The binder covers two loop stretches on the surface of a cupin type-1 domain-containing protein from Micromonosporaceae. One carries a pair of arginines, while the other mixes prolines and aromatic rings with acidic side chains.

Target sequence: MQLRRLPVTSPPIPQGGGRVRSAAGELAKIVDGGSYRYLAYLEFLPEAGRPRGNHYHAARTETLYVISGRLRGVFLDLDSGERVEALLEAGDLVTLAPRCAHVFQALERAQAVELADRPYDPADTFPCAVSDAAS

Starting binder: DERRRRLLIGFRNFLRFAAEMDRRNRGRYDRALARLEAASRRSARAFRREARAALRLLERFYDANGLNYDHPPGQ

Predicted structure:
């Protein structure tokens, strides 16, 4: 997995992405180019206590961009066994390669968008409890 | 057809996960999968009926374990 924060810059936004702020509000260039076959909006509510994810995909690459709020993410690369836990906040962009199991838990109300290179495919989705990272 | 085949694979992945996580009820998940596999060979209508039943069973499992069910098979 890759995690980075989109920088807040002056216009124009760099090719690698970024955010500009003005009297009109914020514009965040999450992606510019590439091929994406899936876009979803997600809201995360801490009161329900339900994590999102606990799965991996065999072929699909996903990117989550956090619009607002705070999430705890846990990521396990099934090939290397590497486990990462991270705090995700507004402007954070996480890219999940195939076979990277993941789960997100709201620490406060959060909003995000999810992009993927492939449509949702039930045959490419494998539930996996990420909290148990034993190799 | 191809859509039904992909759905069946997804259901198999999820029902097997539930069977492993909720061993006390393993028989329920195994039977649901067997019914779904048989229905898939019979007709689209039979498959949809058994898929709805499997979804209700999986929903109960996910609720009981506090797990996310946003991407169930058949979405």
């Amino acid at each position: 997995m890759q995690l980075r924060r989109l920088p807040v810059t002056s216009p124009p936004i760099p090719q690698g992405g970024g955010r500009v702020r003005s009297a009109a509000g914020e514009l965040a260039k999450i992606v510019d180019g590439g091929s994406y076959r899936y876009l979803a909006y997600l809201e995360f509510l801490p009161e329900a206590g339900r994590p999102r994810g606990n799965h991996y995909h065999a072929a699909r690459t996903e990117t989550l961009y956090v619009i607002s709020g705070r999430l705890r993410g846990v990521f396990l690369d099934l090939d290397s066994g590497e486990r990462v836990e991270a705090l995700l906040e507004a402007g954070d962009l996480v890219t999940l390669a195939p076979r990277c199991a993941h789960v997100f838990q709201a620490l406060e109300r959060a909003q995000a968008v999810e992009l993927a290179d492939r449509p949702y495919d039930p045959a490419d989705t494998f539930p996996c409890a990420v909290s148990d990272a034993a190799s | 057809d191809e859509r039904r085949r992909r759905l069946l694979i997804g259901f198999r992945n999820f029902l097997r996960f539930a069977a492993e996580m909720d061993r006390r009820n393993r028989g329920r998940y195994d039977r649901a999968l067997a019914r779904l596999e048989a229905a898939s060979r019979r007709s689209a209508r039979a498959f949809r009926r058994e898929a709805r039943a499997a979804l209700r069973l999986l929903e109960r499992f996910y609720d009981a374990n506090g797990l996310n069910y946003d991407h169930p098979p058949g979405q």

The binder's first helix lies along the target's D121 to C128, while its third helix and trailing loop meet the target's R50 to R52 and Y120. Every structure and outcome here is computed, and none was measured. Swaps are always in the binder.

## Mutant 1

The mutant with N13->A, F14->R, Y62->W and D70->P behaves in prediction as a far weaker binder than the starting design. No reliable pose emerges. The swaps remove side chains that hydrogen-bonded to the target's T125 backbone, packed on its P127 and paired with its R52, and any of those losses could matter.

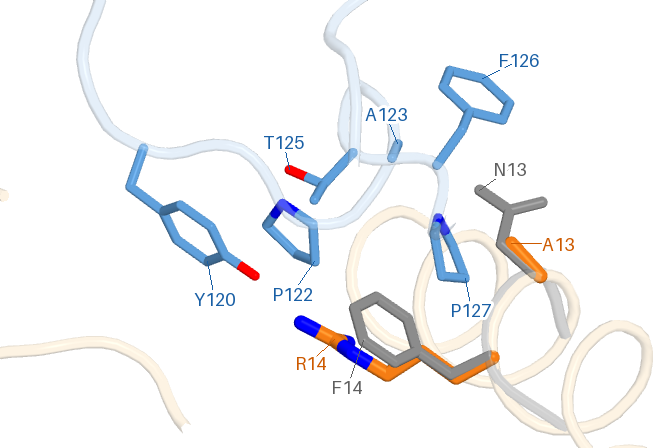
F14->R and N13->A, laid onto the earlier pose near the target's T125, F126 and P127, with old side chains gray, new ones orange and target residues blue. Throughout, dashed lines are the polar contacts of just the one model drawn; the description keeps to bonds found in a majority of the models.

## Mutant 2

For F14->Y with N68->G, predicted affinity is higher than for the starting design. Y14 keeps the ring against the target's T125 and P127. G68 gives up a backbone hydrogen bond to the target's P51, but the neighboring L67 gains one to its N54 and packs on its A129. Glycine may let the loop settle differently. Both swaps are carried forward.

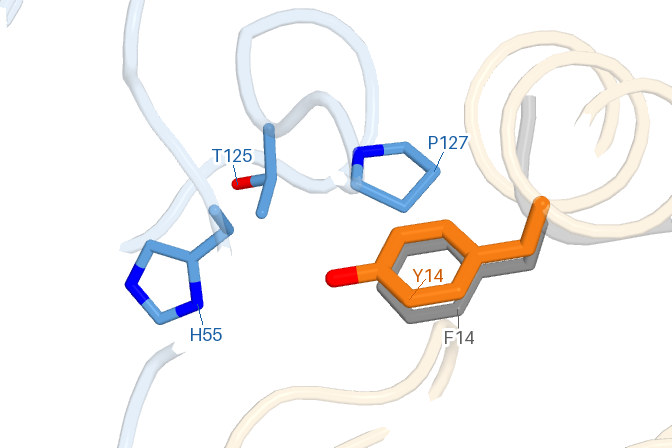
F14->Y beside the target's H55, T125 and P127.

## Mutant 3

With L7->K, F17->M and D70->E, modelled binding comes out weaker than for the best design so far. K7 only grazes the target's P122, and M17 keeps its P127 but loses C128 and A129. The longer E70 drops the hydrogen bond to the target's G53 backbone and nears its E114, where like charges may repel.

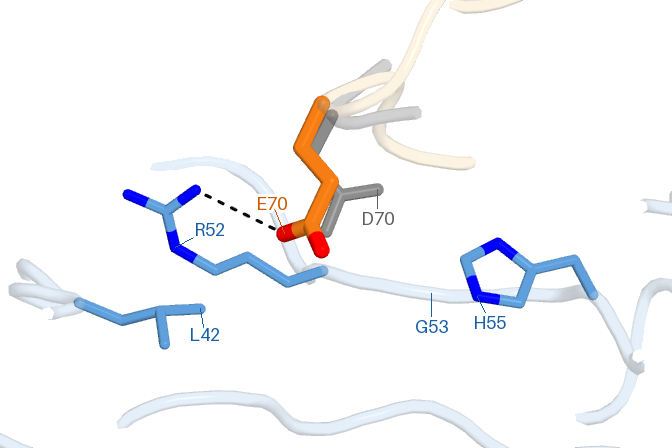
D70->E among the target's R52, G53 and H55.

## Mutant 4

By the model's reckoning, G68->A, D70->N and G74->N make a weaker binder than the best design so far. A68 and N70 both pack on the target's P51, yet L67 loses its contact with the target's A129. Removing the acid beside the target's R52 may cost more than the new packing returns.

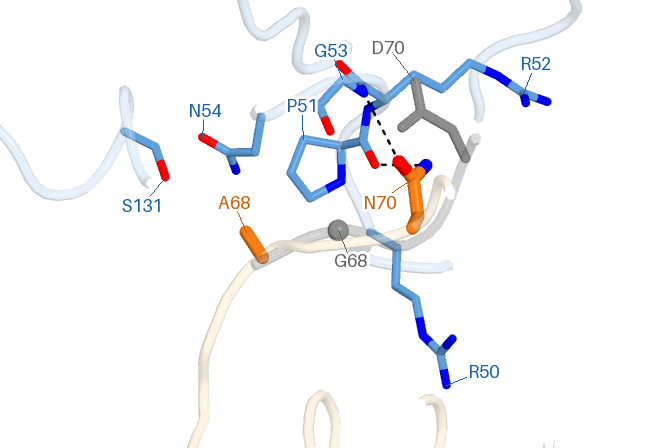
D70->N and G68->A along the target's R50 to N54, with the old binder laid onto the new pose.

## Mutant 5

Adding G10->F, M21->R and Y69->F should make binding tighter, by prediction. Where glycine offered almost nothing, F10 lays a ring on the target's P122 and T125. Y14 also reaches the target's F126, though N13 loses its backbone hydrogen bond. With R21 marginal and F69 off the interface, F10 is the likeliest contributor. All three are kept.

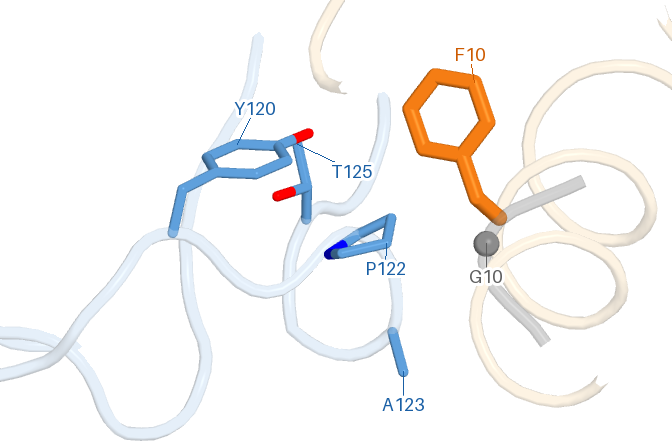
G10->F beside the target's P122, A123 and T125.

## Mutant 6

Introducing R21->Q, N65->D, L67->Y and D70->S sharply lowers predicted affinity. Y67 preserves the leucine's contacts, and neither Q21 nor D65 engages the target. The more plausible cost is S70, which forfeits the salt bridge to the target's R52 and the hydrogen bond to its G53. Y14 also slips off the target's F126.

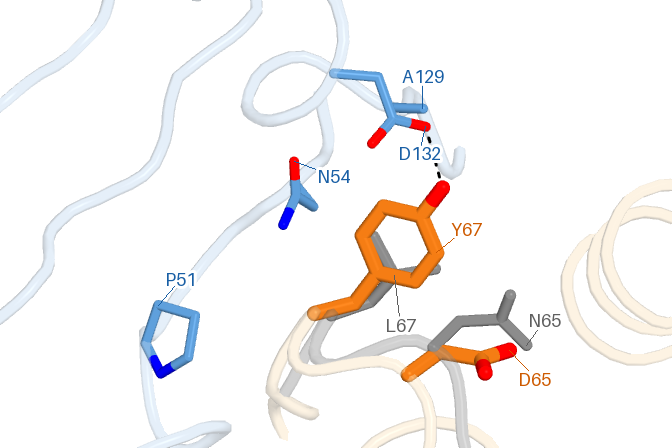
L67->Y and N65->D near the target's N54, A129 and D132.

## Mutant 7

The R6->I, I9->D, L67->V and D70->L mutant behaves in the model as a severely compromised binder, with no dependable pose. Lost are the charged partners for the target's D121 and R52, and an acid replaces the hydrophobic side chain on its A123. The effects cannot be separated.

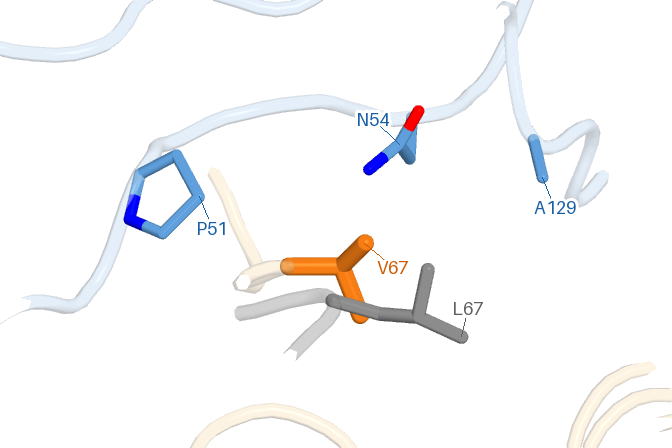
L67->V near the target's P51, N54 and A129.

## Mutant 8

For F10->Y, N13->M, F17->I and G66->S, computed affinity is far lower than for the best design so far. The model cannot place this binder with confidence. Three of the replaced residues packed along the target's P122 to P127, so disturbing that helix face is a reasonable suspect.

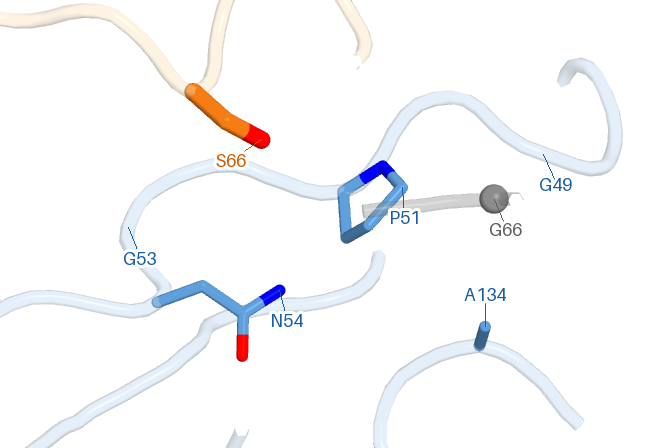
G66->S, laid onto the earlier pose near the target's G49, P51 and N54.

## Mutant 9

With F10->G, Y14->F, E20->R and G68->D, predicted binding comes out much weaker. The two reversions give up packing at position 10 and the contact of position 14 with the target's F126. D68 meets the target's R52, but L67 and D70 lose hydrogen bonds to its N54 and G53. New bonds from N13 and H71 apparently fail to compensate.

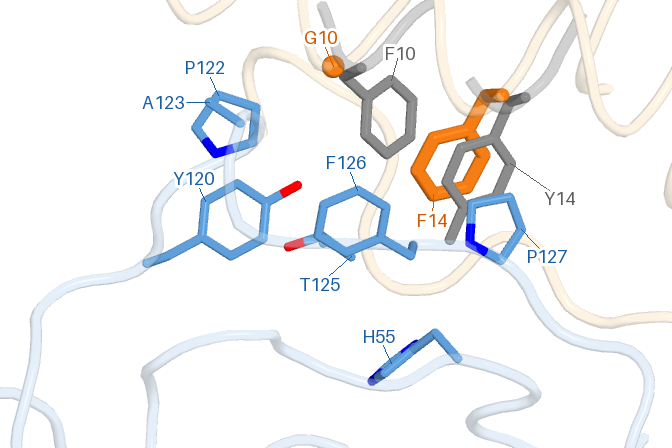
Y14->F and F10->G along the target's P122, T125, F126 and P127.

## Mutant 10

The model reckons F10->H, F17->K, G66->F and L67->M a far weaker binder than the best design so far. H10 retains the packing and adds a hydrogen bond to the target's P122 backbone, while K17 still touches its P127. Those more polar residues may suit the prolines poorly. Y14 also loses the target's F126, and D70 its bond to the target's G53.

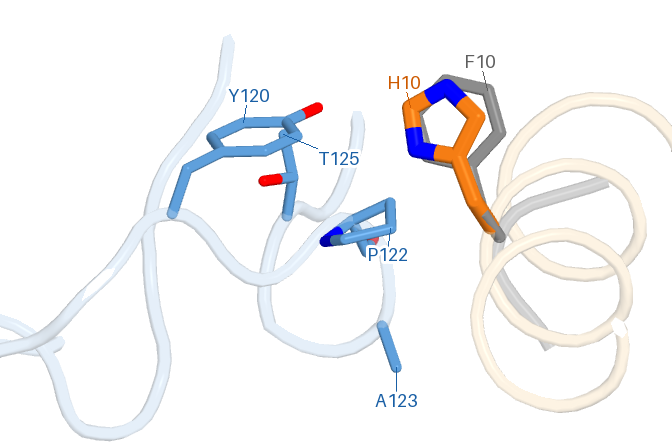
F10->H beside the target's P122, A123 and T125.

## Mutant 11

Adding N13->E, G66->Q, G68->V and P72->Y is expected to weaken binding greatly. No trustworthy pose results, so contacts cannot explain it. Replacing two glycines and a proline could reshape the loop that faces the target's P51 and Y120.

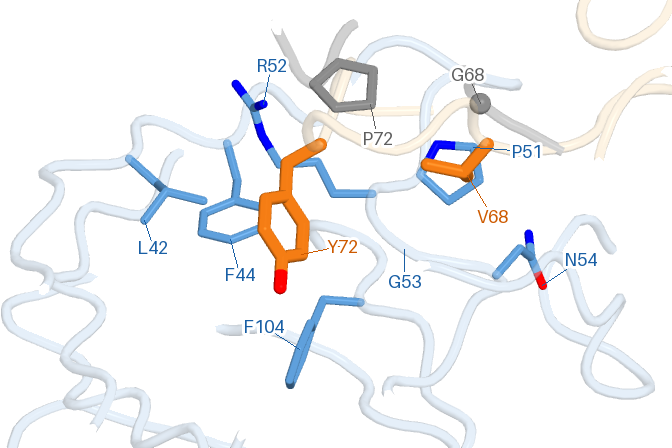
G68->V and P72->Y, laid onto the earlier pose near the target's P51 to N54.

## Mutant 12

Introducing L7->I and D63->R lowers computed affinity by a wide margin. On the third helix, a salt bridge to the target's R50 becomes a close pairing of positive charges, which is probably repulsive. The first helix suffers too: I7 leaves the target's P122, and F10 loses its packing on P122 and T125.

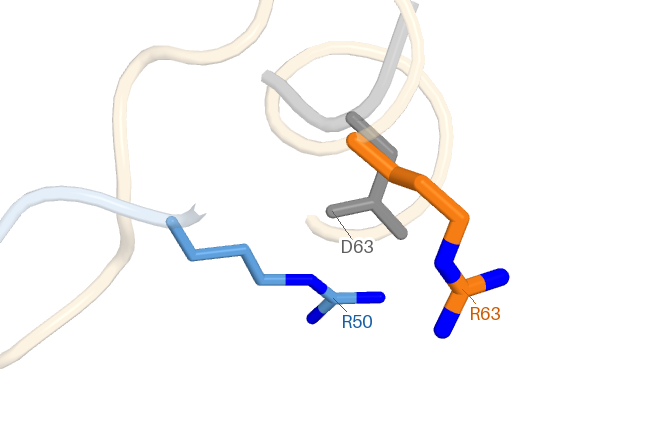
D63->R beside the target's R50.

## Mutant 13

The mutant with Y14->H, D63->H, D70->G and P73->A is predicted to be a badly compromised binder. The smaller H14 covers only the target's P127, where tyrosine also reached T125 and F126. H63 still packs on the target's R50, but G70 makes no lasting contact and L67 loses its hydrogen bond to the target's N54. Both contact patches thin at once.

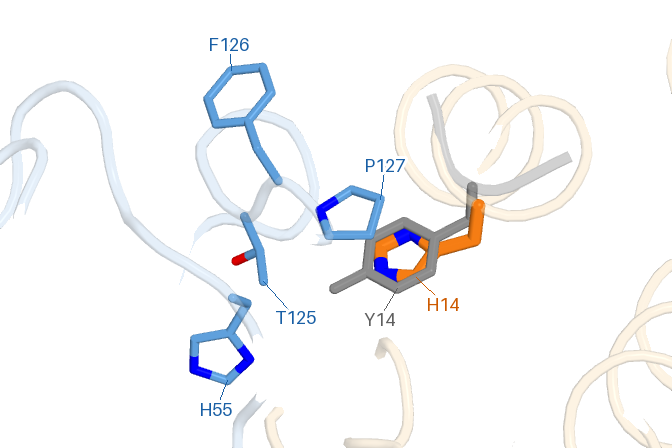
Y14->H near the target's T125, F126 and P127.

## Mutant 14

For R6->I with Y14->M, modelled affinity is far lower, and no convincing pose is found. The swaps remove the partner for the target's D121 and the ring spanning its T125 to P127. Other mutants have also fared poorly with changes at each position, so neither can be singled out.

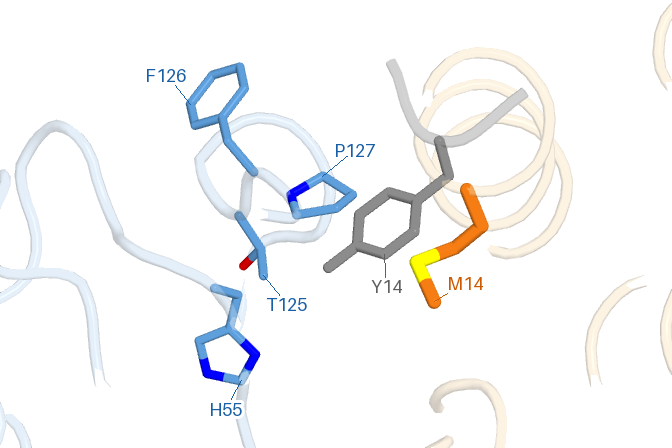
Y14->M near the target's H55, T125 and P127.

## Mutant 15

With N13->R, Y62->F, D63->Y and G74->D, predicted binding comes out stronger than for the best design so far. Asparagine only packed on the target's F126, whereas R13 covers F126 and P127 and hydrogen-bonds to the backbone at A123 and T125. Its length and multiple donors plausibly suit exposed carbonyls. Y63 trades the salt bridge for packing on the target's R50, so an acid is not essential there. F62 and D74 make little or no contact. All four are carried forward.

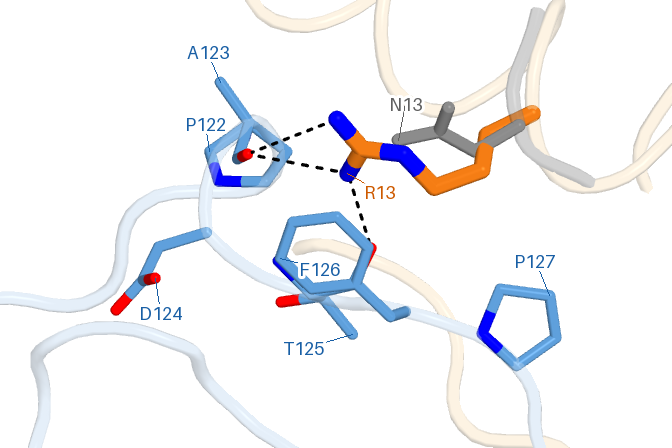
N13->R along the target's A123 to P127.

## Mutant 16

By the model's estimate, I9->T, L55->E and H71->G give a much weaker binder. T9 still packs on the target's A123, but the helix contacts rearrange, with L7 losing the target's P122 and F10 its T125. Positions 55 and 71 have no stable target contact, though E55 might unsettle the binder's own fold.

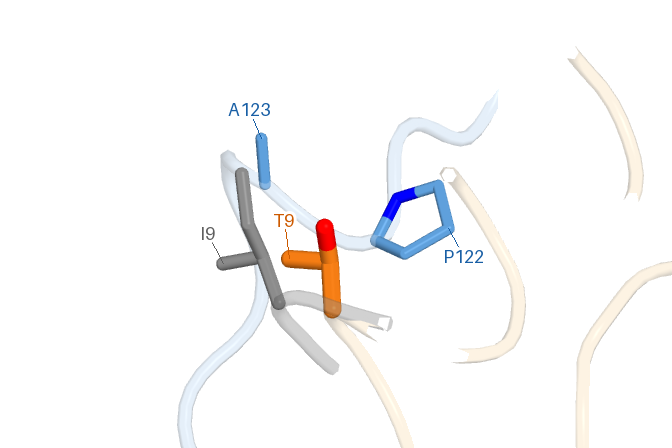
I9->T beside the target's P122 and A123.

## Mutant 17

Adding G68->P and D70->N should, in the model, make binding far weaker. P68 keeps the backbone hydrogen bond to the target's N54 and adds packing on its P51 and V103. N70 still bonds to the target's G53 but loses its R52. The missing charge or a stiffer loop could outweigh the added contact.

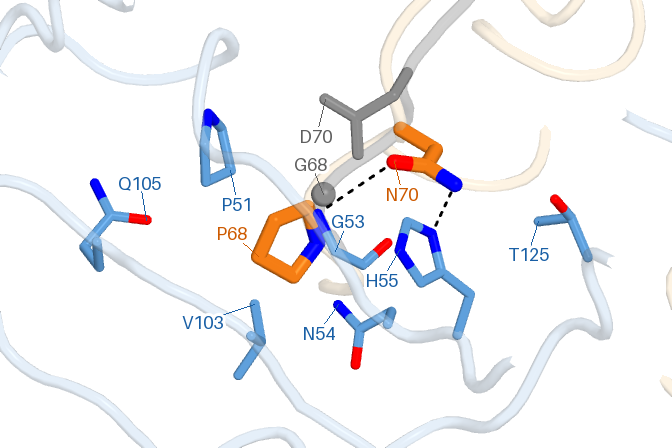
G68->P and D70->N among the target's P51, G53, N54, H55 and V103.

## Mutant 18

Introducing Y14->F, R21->S, L67->Q and D70->E lowers predicted affinity. F14 keeps the tyrosine's packing, Q67 adds hydrogen bonds to the target's N54 and V130, and E70 retains the salt bridge to its R52. E70 does lose the bond to the target's G53, but otherwise the contacts offer little explanation.

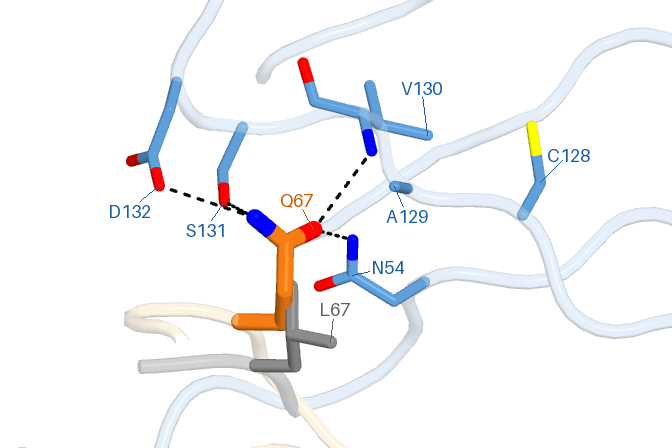
L67->Q near the target's N54, A129 and V130.

## Mutant 19

The R13->N and G68->N mutant behaves computationally as a far poorer binder than the best design so far. N13 gives up both hydrogen bonds to the target's backbone and the packing on its P127. N68 makes new contacts along the target's P51 to N54, but D70 loses its salt bridge to the target's R52. The result fits a preference for arginine at 13, glycine at 68, or both.

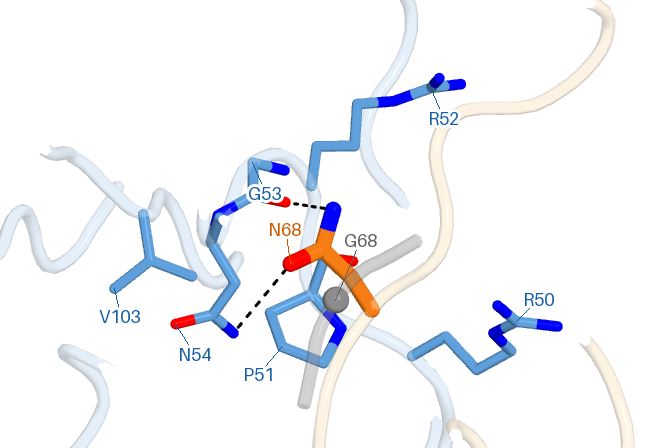
G68->N along the target's P51 to N54.

## What the target wants

The best design overall is mutant 15, which also carries the swaps from mutants 2 and 5. It has a confidently modelled interface and is predicted to bind far better than the start.

Final binder: DERRRRLLIFFRRYLRFAAERDRRNRGRYDRALARLEAASRRSARAFRREARAALRLLERFFYANGLGFDHPPDQ

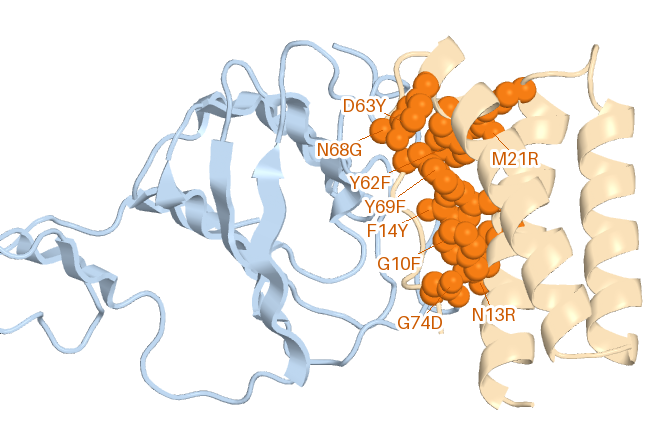
The final complex, with the target pale blue, the binder pale orange and side chains that differ from the start as orange spheres.

No swap was tried alone, so preferences at single positions are inferences. Against the target's P122 to C128, the predictions favor a helix face with aromatic F10, Y14 and F17, supported by R6, L7 and I9, and with R13 reaching the target's backbone. At the other patch they favor Y63 against the target's R50, L67 on its N54 and A129, and glycine at 68. They also favor aspartate at 70, which engages both the target's R52 and its G53 backbone, while P72 and P73 rest on the target's Y120.

The predictions argue against shrinking the helix's aromatic side chains or making them charged, placing a positive charge opposite the target's R50, adding a side chain at 68, and lengthening or neutralizing D70.